The starting design was a 113-residue nanobody (VHH) set against a helical face of its target, the lysozyme inhibitor LprI-like N-terminal domain-containing protein from Brevundimonas. All structures and binding effects described here were computed, and however plausible, none was measured.

Target sequence: MIALFAATALSFAQADPEIQAQMTPVYLQCMAAAGRVPERRLACMTAETERQDHRLNVVYRRMRTAASPEDRIELRDMERAWIQMRDSYCAADRARAGAGSRAAVAFADCYLAETIERRVWLEHRGN

Starting nanobody: QVQLQESGGGLVQAGGSLRLSCAASGNTFSNKTMGWYRQAPGKEREFVAAIRPDGVTVYADSVKGRFTISRDNAKNTVYLQMNSLKPEDTAVYYCASRSIGYWGQGTQVTVSS

Modelled complex:
């Protein structure tokens, strides 16, 4: 018997196939077990964000260490600009979701997707 | 390679308006968040506005209410309508897709007092 998980209703940020391809199996299993329970989904998202943020920081440090002084300044300035965009963007998703745990999940989902996208971007910039 | 081409900059008096355009080539535009950034002389590049494929927009506090970002998916173009311009808006304006992390040459906006 094939268990059909009808596509778990993902937030808009989680529906991007390129972002989805970067999710860990641990995250996907966590989310499947969480179902629609917001607090459990939030815990899954937080744990995955920690994993992805770690990978992001490893890539960023490697790039900074390898960069010329001028390129380090550019890398820092771009990362700061990205942080401003991420925070504004995810706050907008939180506001659209209203209040409480649904708003917290909306922010966390956006934050996770942005973290993954940035990590991938940094990895490709280094090439 | 990704190609982003900004245009529409120029010299304008305070209180005036300009409309910037960013044309993207290749398969980099659809389903991607597009954004505008700016850099004034001697300052860091800062975020201005972004628009998702679904039309959700976000703005830096300094431009909220004065600037409007929009997109035309058929033309692979993102726009920045800038109203009520101030001298502190003077900068080179850059278009970017965050998932690609690529910058164009930028377009100079100069707002005279």
């Amino acid at each position: 018997m094939i268990a059909l998980f009808a596509a778990t209703a993902l937030s808009f940020a989680q529906a991007d196939p390129e972002i989805q391809a970067q999710m860990t199996p641990v995250y996907l299993q966590c989310m499947a077990a969480a179902g629609r329970v917001p607090e459990r989904r939030l815990a899954c998202m937080t744990a995955e964000t920690e994993r992805q943020d770690h990978r992001l920081n490893v890539v960023y440090r490697r790039m900074r260490t390898a960069a010329s002084p001028e390129d380090r300044i550019e890398l820092r300035d771009m990362e700061r600009a990205w942080i401003q965009m991420r925070d504004s963007y995810c706050a907008a998703d939180r506001a659209r979701a209203g209040a409480g745990s649904r708003a917290a999940v909306a922010f966390a989902d956006c934050y996770l997707a942005e973290t993954i996208e940035r990590r991938v971007w940094l990895e490709h910039r280094g090439n | 390679q990704v190609q982003l081409q900004e245009s529409g900059g120029g010299l304008v008096q305070a209180g005036g308006s300009l409309r910037l355009s960013c044309a993207a080539s290749g398969n980099t535009f659809s389903n991607k968040t597009m954004g505008w950034y700016r850099q004034a002389p001697g300052k860091e590049r800062e975020f201005v506005a972004a628009i998702r494929p679904d039309g959700v927009t976000v703005y830096a506090d300094s431009v909220k209410g004065r600037f409007t970002i929009s997109r035309d998916n058929a033309k692979n173009t993102v726009y920045l309508q800038m109203n009520s311009l101030k001298p502190e808006d003077t900068a080179v304006y850059y278009c970017a897709s965050r998932s690609i992390g690529y910058w164009g040459q930028g377009t100079q906006v100069t707002v005279s007092s």

Residues are numbered sequentially along each chain, not by an antibody scheme. The nanobody bound with both loops and framework. Framework residues Y37, F47 and W103 lay against the target's A81, M85 and M78, respectively, and E44 formed a salt bridge with the target's R80. In CDR1, K32 paired with the target's E18. In CDR2, R52 hydrogen-bonded to the target's Y89 and paired with its D93, close to the like charge of its R96. In CDR3, R98 reached the target's W82, M85 and E114, while the backbone of I100 and G101 hydrogen-bonded to its W121.

## Variant 1: N31D, S99P

Together, N31D in CDR1 and S99P in CDR3 were predicted to be helpful. Position 31 stayed peripheral, grazing the target's F12 instead of D16. Position 99 traded a hydrogen bond to the target's E117 for contact with W121, whose flat indole suits a proline ring. The pose shifted: the nanobody's K32 lost its salt bridge, but Y37 gained a hydrogen bond to the backbone of the target's A81. Both mutations were kept in what became the current lead.

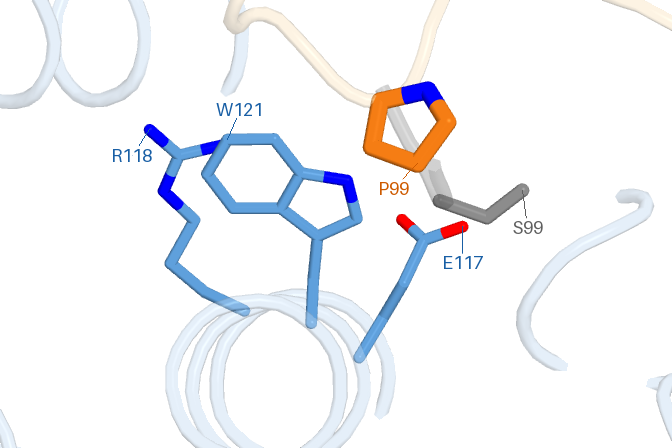
S99P near the target's E117, R118 and W121, with the old side chain gray, the new one orange and target residues blue. In every panel, a dashed line is a polar contact in that particular model; the discussion ignores those that don't recur across predictions.

## Variant 2: D31N, D54N

The predicted effect of D31N with the CDR2 mutation D54N was strongly negative. Both aspartates had only brushed the target's F12, yet without their charges no reliable pose emerged. Such faint contacts did not explain the result.

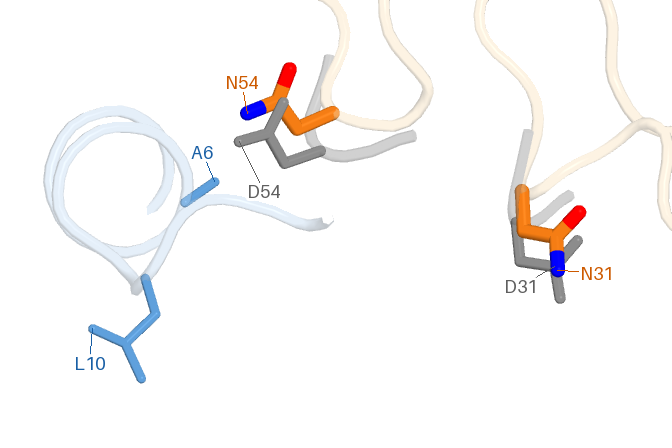
D54N and D31N, shown with the target's A6 and L10.

## Variant 3: A50I, D54Y

A50I and D54Y, both in CDR2, were predicted to diminish binding sharply. The original residues had made glancing contact with the target's M85 and F12, respectively, and the variant could not be placed with confidence. Added bulk or the loss of the aspartate may have been responsible.

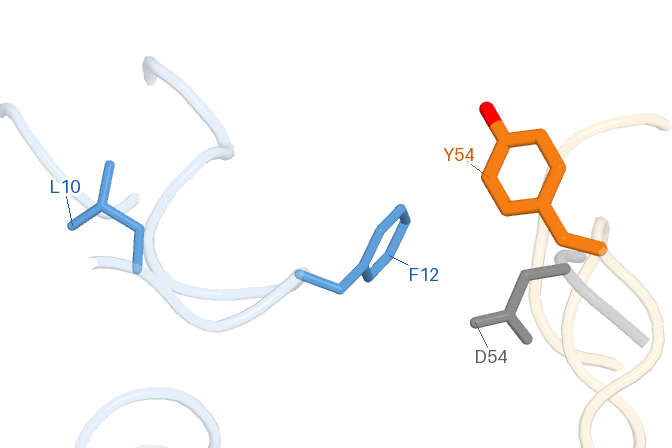
D54Y beside the target's L10 and F12.

## Variant 4: A50M, R98N, G101F

A50M, combined with R98N and G101F in CDR3, was predicted to boost binding. The long, flexible methionine reached the target's S88 and Y89, and F101 set an aromatic ring against its W121. N98 still touched the target's M85 but gave up the arginine's salt bridges to E114 and E117 and its hydrogen bond to Y89.

The pose moved again, bringing the nanobody's T33 onto the target's M85 and its D54 into a salt bridge with the target's R96. New nonpolar contact plausibly helped offset the lost charge pairs, though no single mutation could be credited. All three entered the current lead.

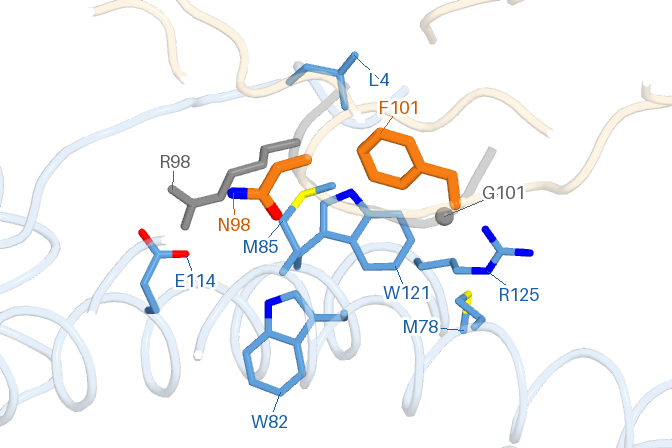
R98N and G101F among target residues including M85, E114 and W121.

## Variant 5: K32L, T33S, F101Y

K32L and T33S in CDR1, together with F101Y, were predicted to be very harmful. No dependable pose was found. K32 had hardly reached the target's F5, but T33 had rested against its M85 and Y89, and F101 against its W121. Removing the threonine's methyl group or adding a hydroxyl to the ring could have disturbed these contacts.

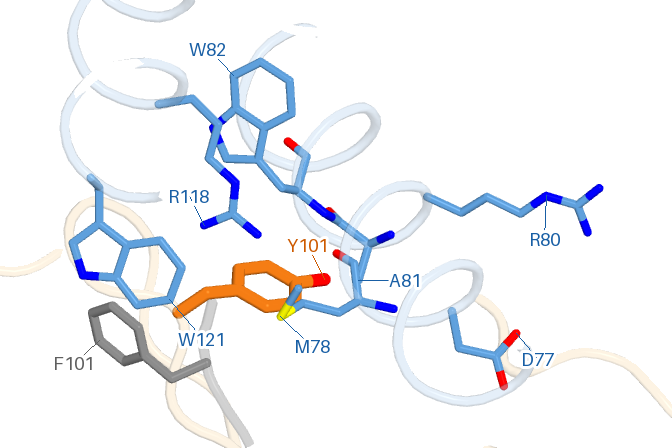
F101Y, with the variant laid onto the earlier design's pose, near the target's M78, W82 and W121.

## Variant 6: N98L, I100V, Y102I

For the CDR3 mutations N98L, I100V and Y102I, the predicted effect was strongly negative. In the current lead, N98 touched the target's M85, I100 covered its A81, W82 and M85, and Y102 hydrogen-bonded to its R125. The variant had no convincing pose, so the local stretch of loop apparently needed more than simple hydrophobicity.

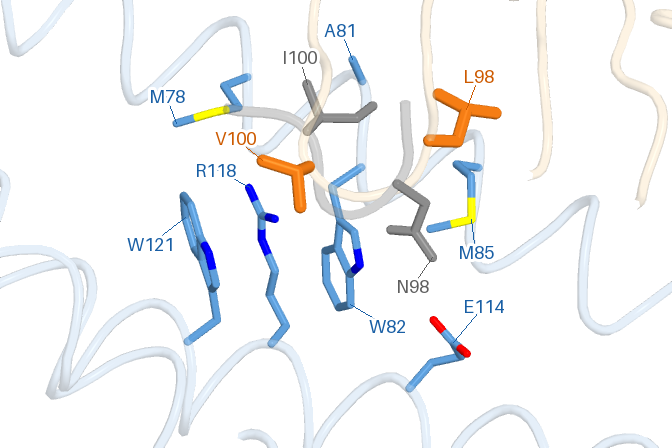
I100V and N98L near the target's A81, W82, M85 and E114.

## Variant 7: V56Q

On its own, V56Q in CDR2 was predicted to be harmful. The valine had skimmed the target's A92 and R96. Glutamine hydrogen-bonded to that arginine, and the nanobody's R52 gained a hydrogen bond to the target's Y89. These gains did not account for the outcome, although hydrogen bonds at an exposed edge often yield little because they replace bonds to water.

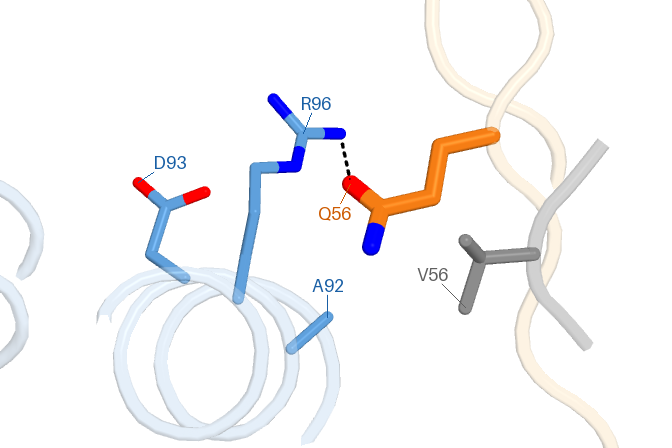
V56Q beside the target's A92, D93 and R96.

## Variant 8: N98A, F101N

Pairing N98A with F101N was predicted to diminish binding greatly. Alanine scarcely reached the target's M85. N101 still met the target's W121, but a small polar amide was probably a poor substitute for a phenyl ring against that indole.

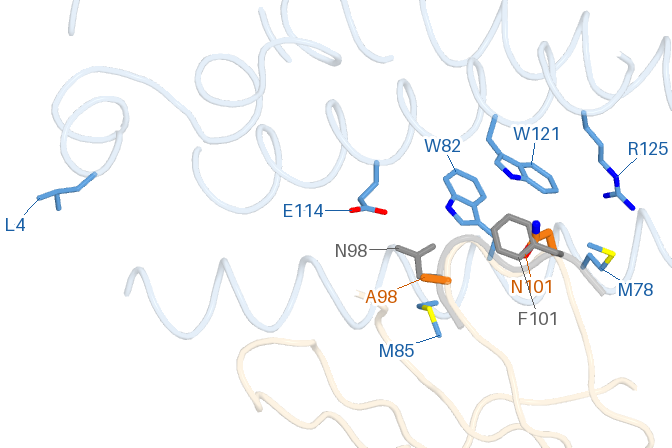
F101N and N98A with target residues including M85, E114 and W121.

## Variant 9: M50A, N98D, F101G

M50A, N98D and F101G had a large negative predicted effect. Reverting positions 50 and 101 removed their contacts with the target's S88, Y89 and W121, leaving a light touch on its M85 and a backbone hydrogen bond to its R125. D98 sat near the target's E117, and the nanobody's E44 approached the target's D77. Lost packing and repulsion between acids probably both contributed.

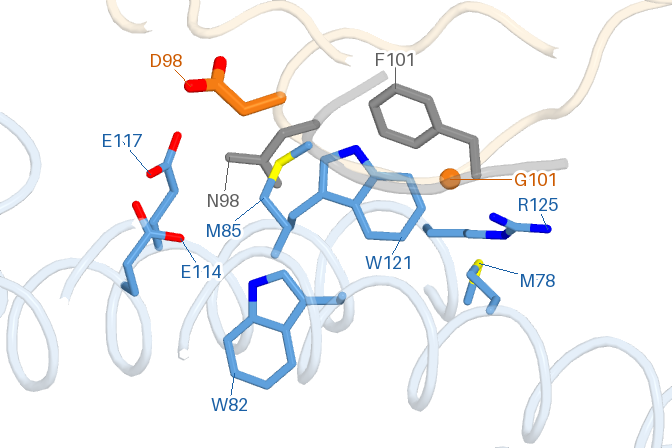
F101G and N98D near the target's E114, E117, W121 and R125.

## Variant 10: R52A, V58I, Y102G

The combination of R52A, V58I and Y102G was predicted to be harmful. A52 still touched the target's Y89 but lost the hydrogen bond to its backbone and the salt bridge to D93. G102 lost the tyrosine's hold on the target's R125, while I58 met the target's S88 as valine had. The two truncations seemed the likelier cause, even though one removed a positive charge near the target's R96.

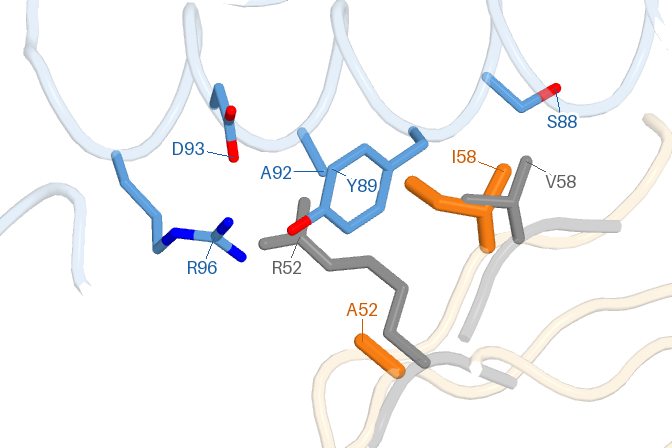
R52A and V58I alongside the target's S88, Y89, D93 and R96.

## Variant 11: M50T, R52Y, F101V

M50T, R52Y and F101V were predicted to weaken binding severely. The modelling settled on no trustworthy arrangement. Threonine and valine offered less reach toward the target's Y89 and W121, and tyrosine could not form the arginine's salt bridge with the target's D93. Any of these changes might have mattered.

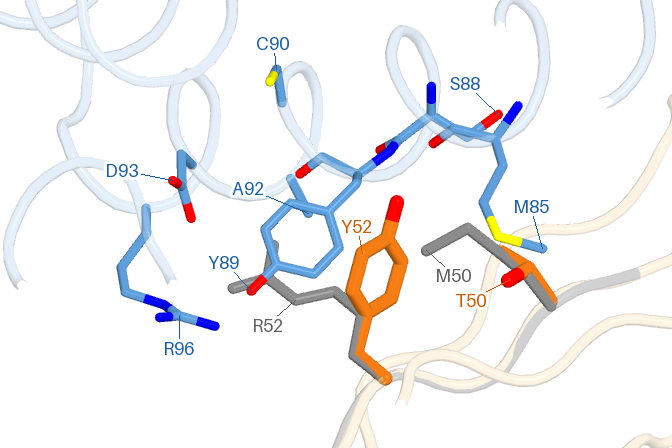
R52Y and M50T, with the variant laid onto the earlier design's pose, near the target's S88, Y89 and D93.

## Variant 12: D31Y, R52K, F101L

The predicted effect of D31Y, R52K and F101L was markedly negative, and the binding mode became uncertain. D31 had had no persistent target contact. Lysine kept the charge facing the target's D93, and leucine kept a nonpolar group for its W121. The flat shapes of arginine and phenylalanine may therefore have mattered, but D31Y could not be excluded.

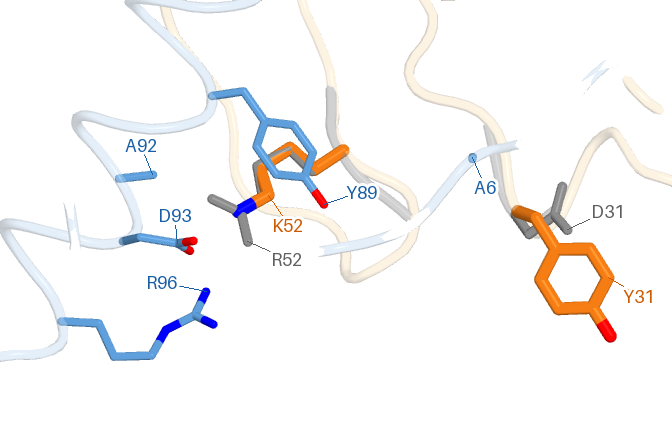
R52K and D31Y, with the variant laid onto the earlier design's pose, near the target's A6, Y89 and D93.

## Variant 13: V56Y, Y102D

V56Y with Y102D was predicted to be highly harmful. The first put a large ring where valine had grazed the target's A92 and R96. The second replaced the tyrosine that lay against and hydrogen-bonded to the target's R125. An aspartate could in principle pair with that arginine, but no credible pose supported the idea.

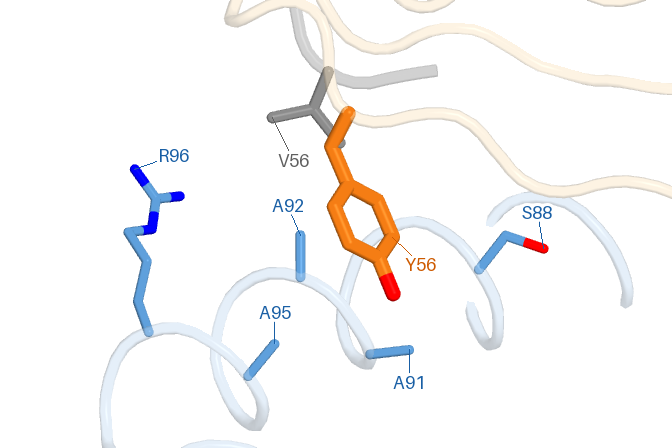
V56Y near the target's S88, A92 and R96.

## Variant 14: K32Y, T33L

K32Y and T33L were predicted to diminish binding substantially. The complex could not be modelled reliably. Of the two original residues, T33 was the more engaged, touching the target's M85 and Y89, so leucine may have crowded that site. As in variant 5, however, position 32 changed too.

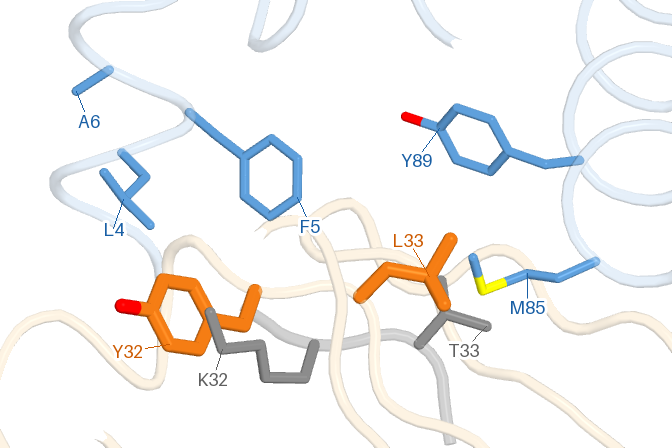
T33L and K32Y with the target's F5, M85 and Y89.

## Variant 15: F101Y

Tested alone, F101Y was predicted to be harmful. The ring left the target's W121 and only brushed its M78 and R118. The nanobody's P99 also lost W121, and T33 lost the target's M85, although F47 regained a backbone hydrogen bond to the target's Q84. The added hydroxyl seemed to suit this site poorly, which may explain part of the larger loss in variant 5.

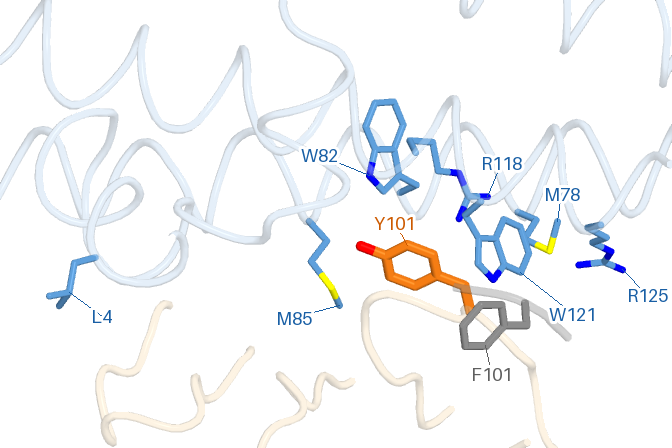
F101Y amid the target's M78, R118 and W121.

## Variant 16: I100R

The single mutation I100R had a strongly negative predicted effect. Isoleucine had occupied the nonpolar patch formed by the target's A81, W82 and M85, and with arginine no well-defined pose remained. A long, positively charged side chain was probably hard to accommodate on that patch or near the target's R118.

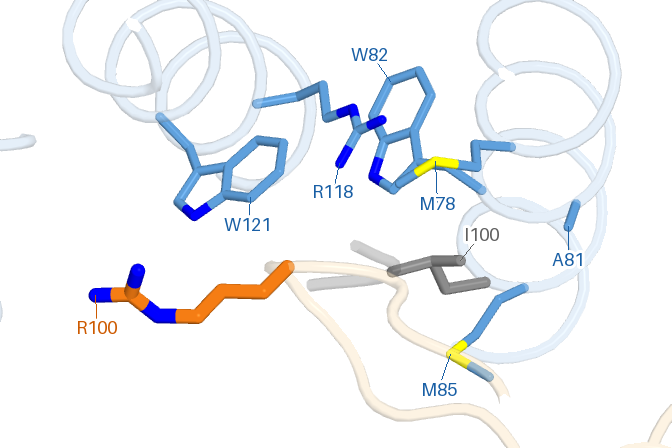
I100R facing the target's A81, W82, M85 and R118.

## Variant 17: T28F, N98G, I100Q

T28F in CDR1, with N98G and I100Q, was predicted to be harmless, leaving binding about the same. Position 28 had no lasting target contact before or after, and G98 only skimmed the target's M85. Q100 left the nonpolar patch for the target's W121, hydrogen-bonding to E117 and, through a backbone bond, to R118. The nanobody's P99 moved from W121 to E117, and its W103 gained contact with the target's M78. This rearrangement apparently balanced the losses, and the current lead was retained.

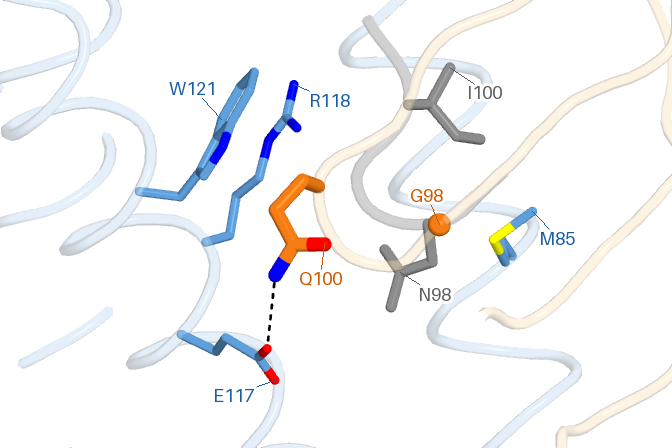
I100Q and N98G, with the old binder laid onto the new pose, near the target's M85, E117, R118 and W121.

## Variant 18: I100P

I100P alone was predicted to boost binding greatly. Proline left the isoleucine's patch and lay against the target's W121, while P99 moved to the target's E117. The nanobody's F101 now covered the target's M78, A81, W82 and M85, and W103 gained contact with M78 and a hydrogen bond to the target's E74. The consecutive prolines plausibly stiffened CDR3 in a shape that gave the nonpolar patch to the larger phenyl ring. The mutation was kept.

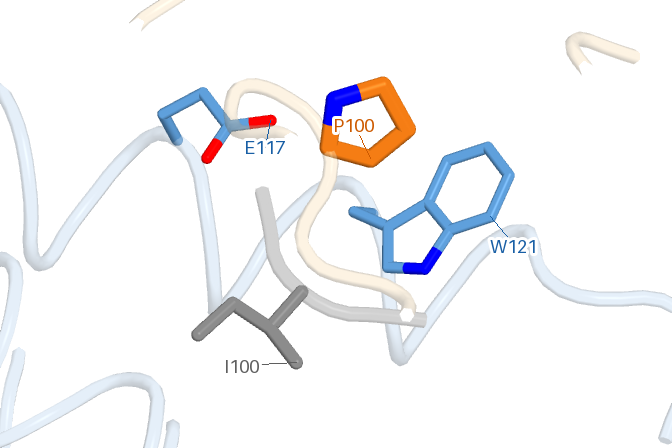
I100P, with the old binder laid onto the new pose, beside the target's E117 and W121.

## The final design

Variant 18 was the best design overall, carrying N31D, A50M, R98N, S99P, I100P and G101F. Its interface was modelled with confidence, and it was predicted to bind far better than the starting nanobody.

Final sequence: QVQLQESGGGLVQAGGSLRLSCAASGNTFSDKTMGWYRQAPGKEREFVAMIRPDGVTVYADSVKGRFTISRDNAKNTVYLQMNSLKPEDTAVYYCASNPPFYWGQGTQVTVSS

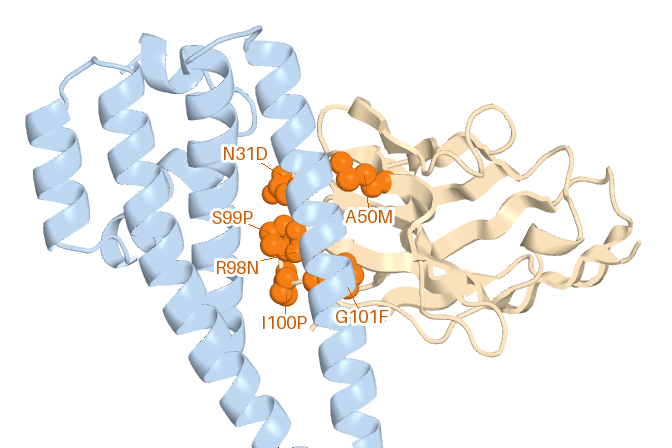
The whole final complex, with the target pale blue, the binder pale orange and the side chains that differ from the start as orange spheres.

## What this target wants from a binder

The predictions favored nonpolar cover for the target's M78, A81, W82 and M85, supplied by the nanobody's F101 and flanked by framework residues Y37 and W103. They also favored a compact, rigid CDR3, with P99 against the target's E117 and P100 against its W121. I100P was the only gain traced to a single mutation.

Around the target's S88 and Y89, the favored design used a small threonine at 33, a flexible methionine at 50 and a valine at 58. Complementary charges lined the edges, with the nanobody's E44, R52 and D54 meeting the target's R80, D93 and R96, respectively. A neutral asparagine at 98 touched the target's M85 and hydrogen-bonded to its E114. Support for these choices came from contacts and combined mutations, so it was less direct.

Single mutations argued against arginine at 100, tyrosine at 101 and glutamine at 56, each tested before P100 was in place. Combined mutations suggested avoiding an acid at 98, smaller residues at 101 and replacements for T33, R52 or D54. Overall, the predictions favored a well-shaped loop over the nonpolar patch, and an extra hydrogen bond did not by itself make a better design.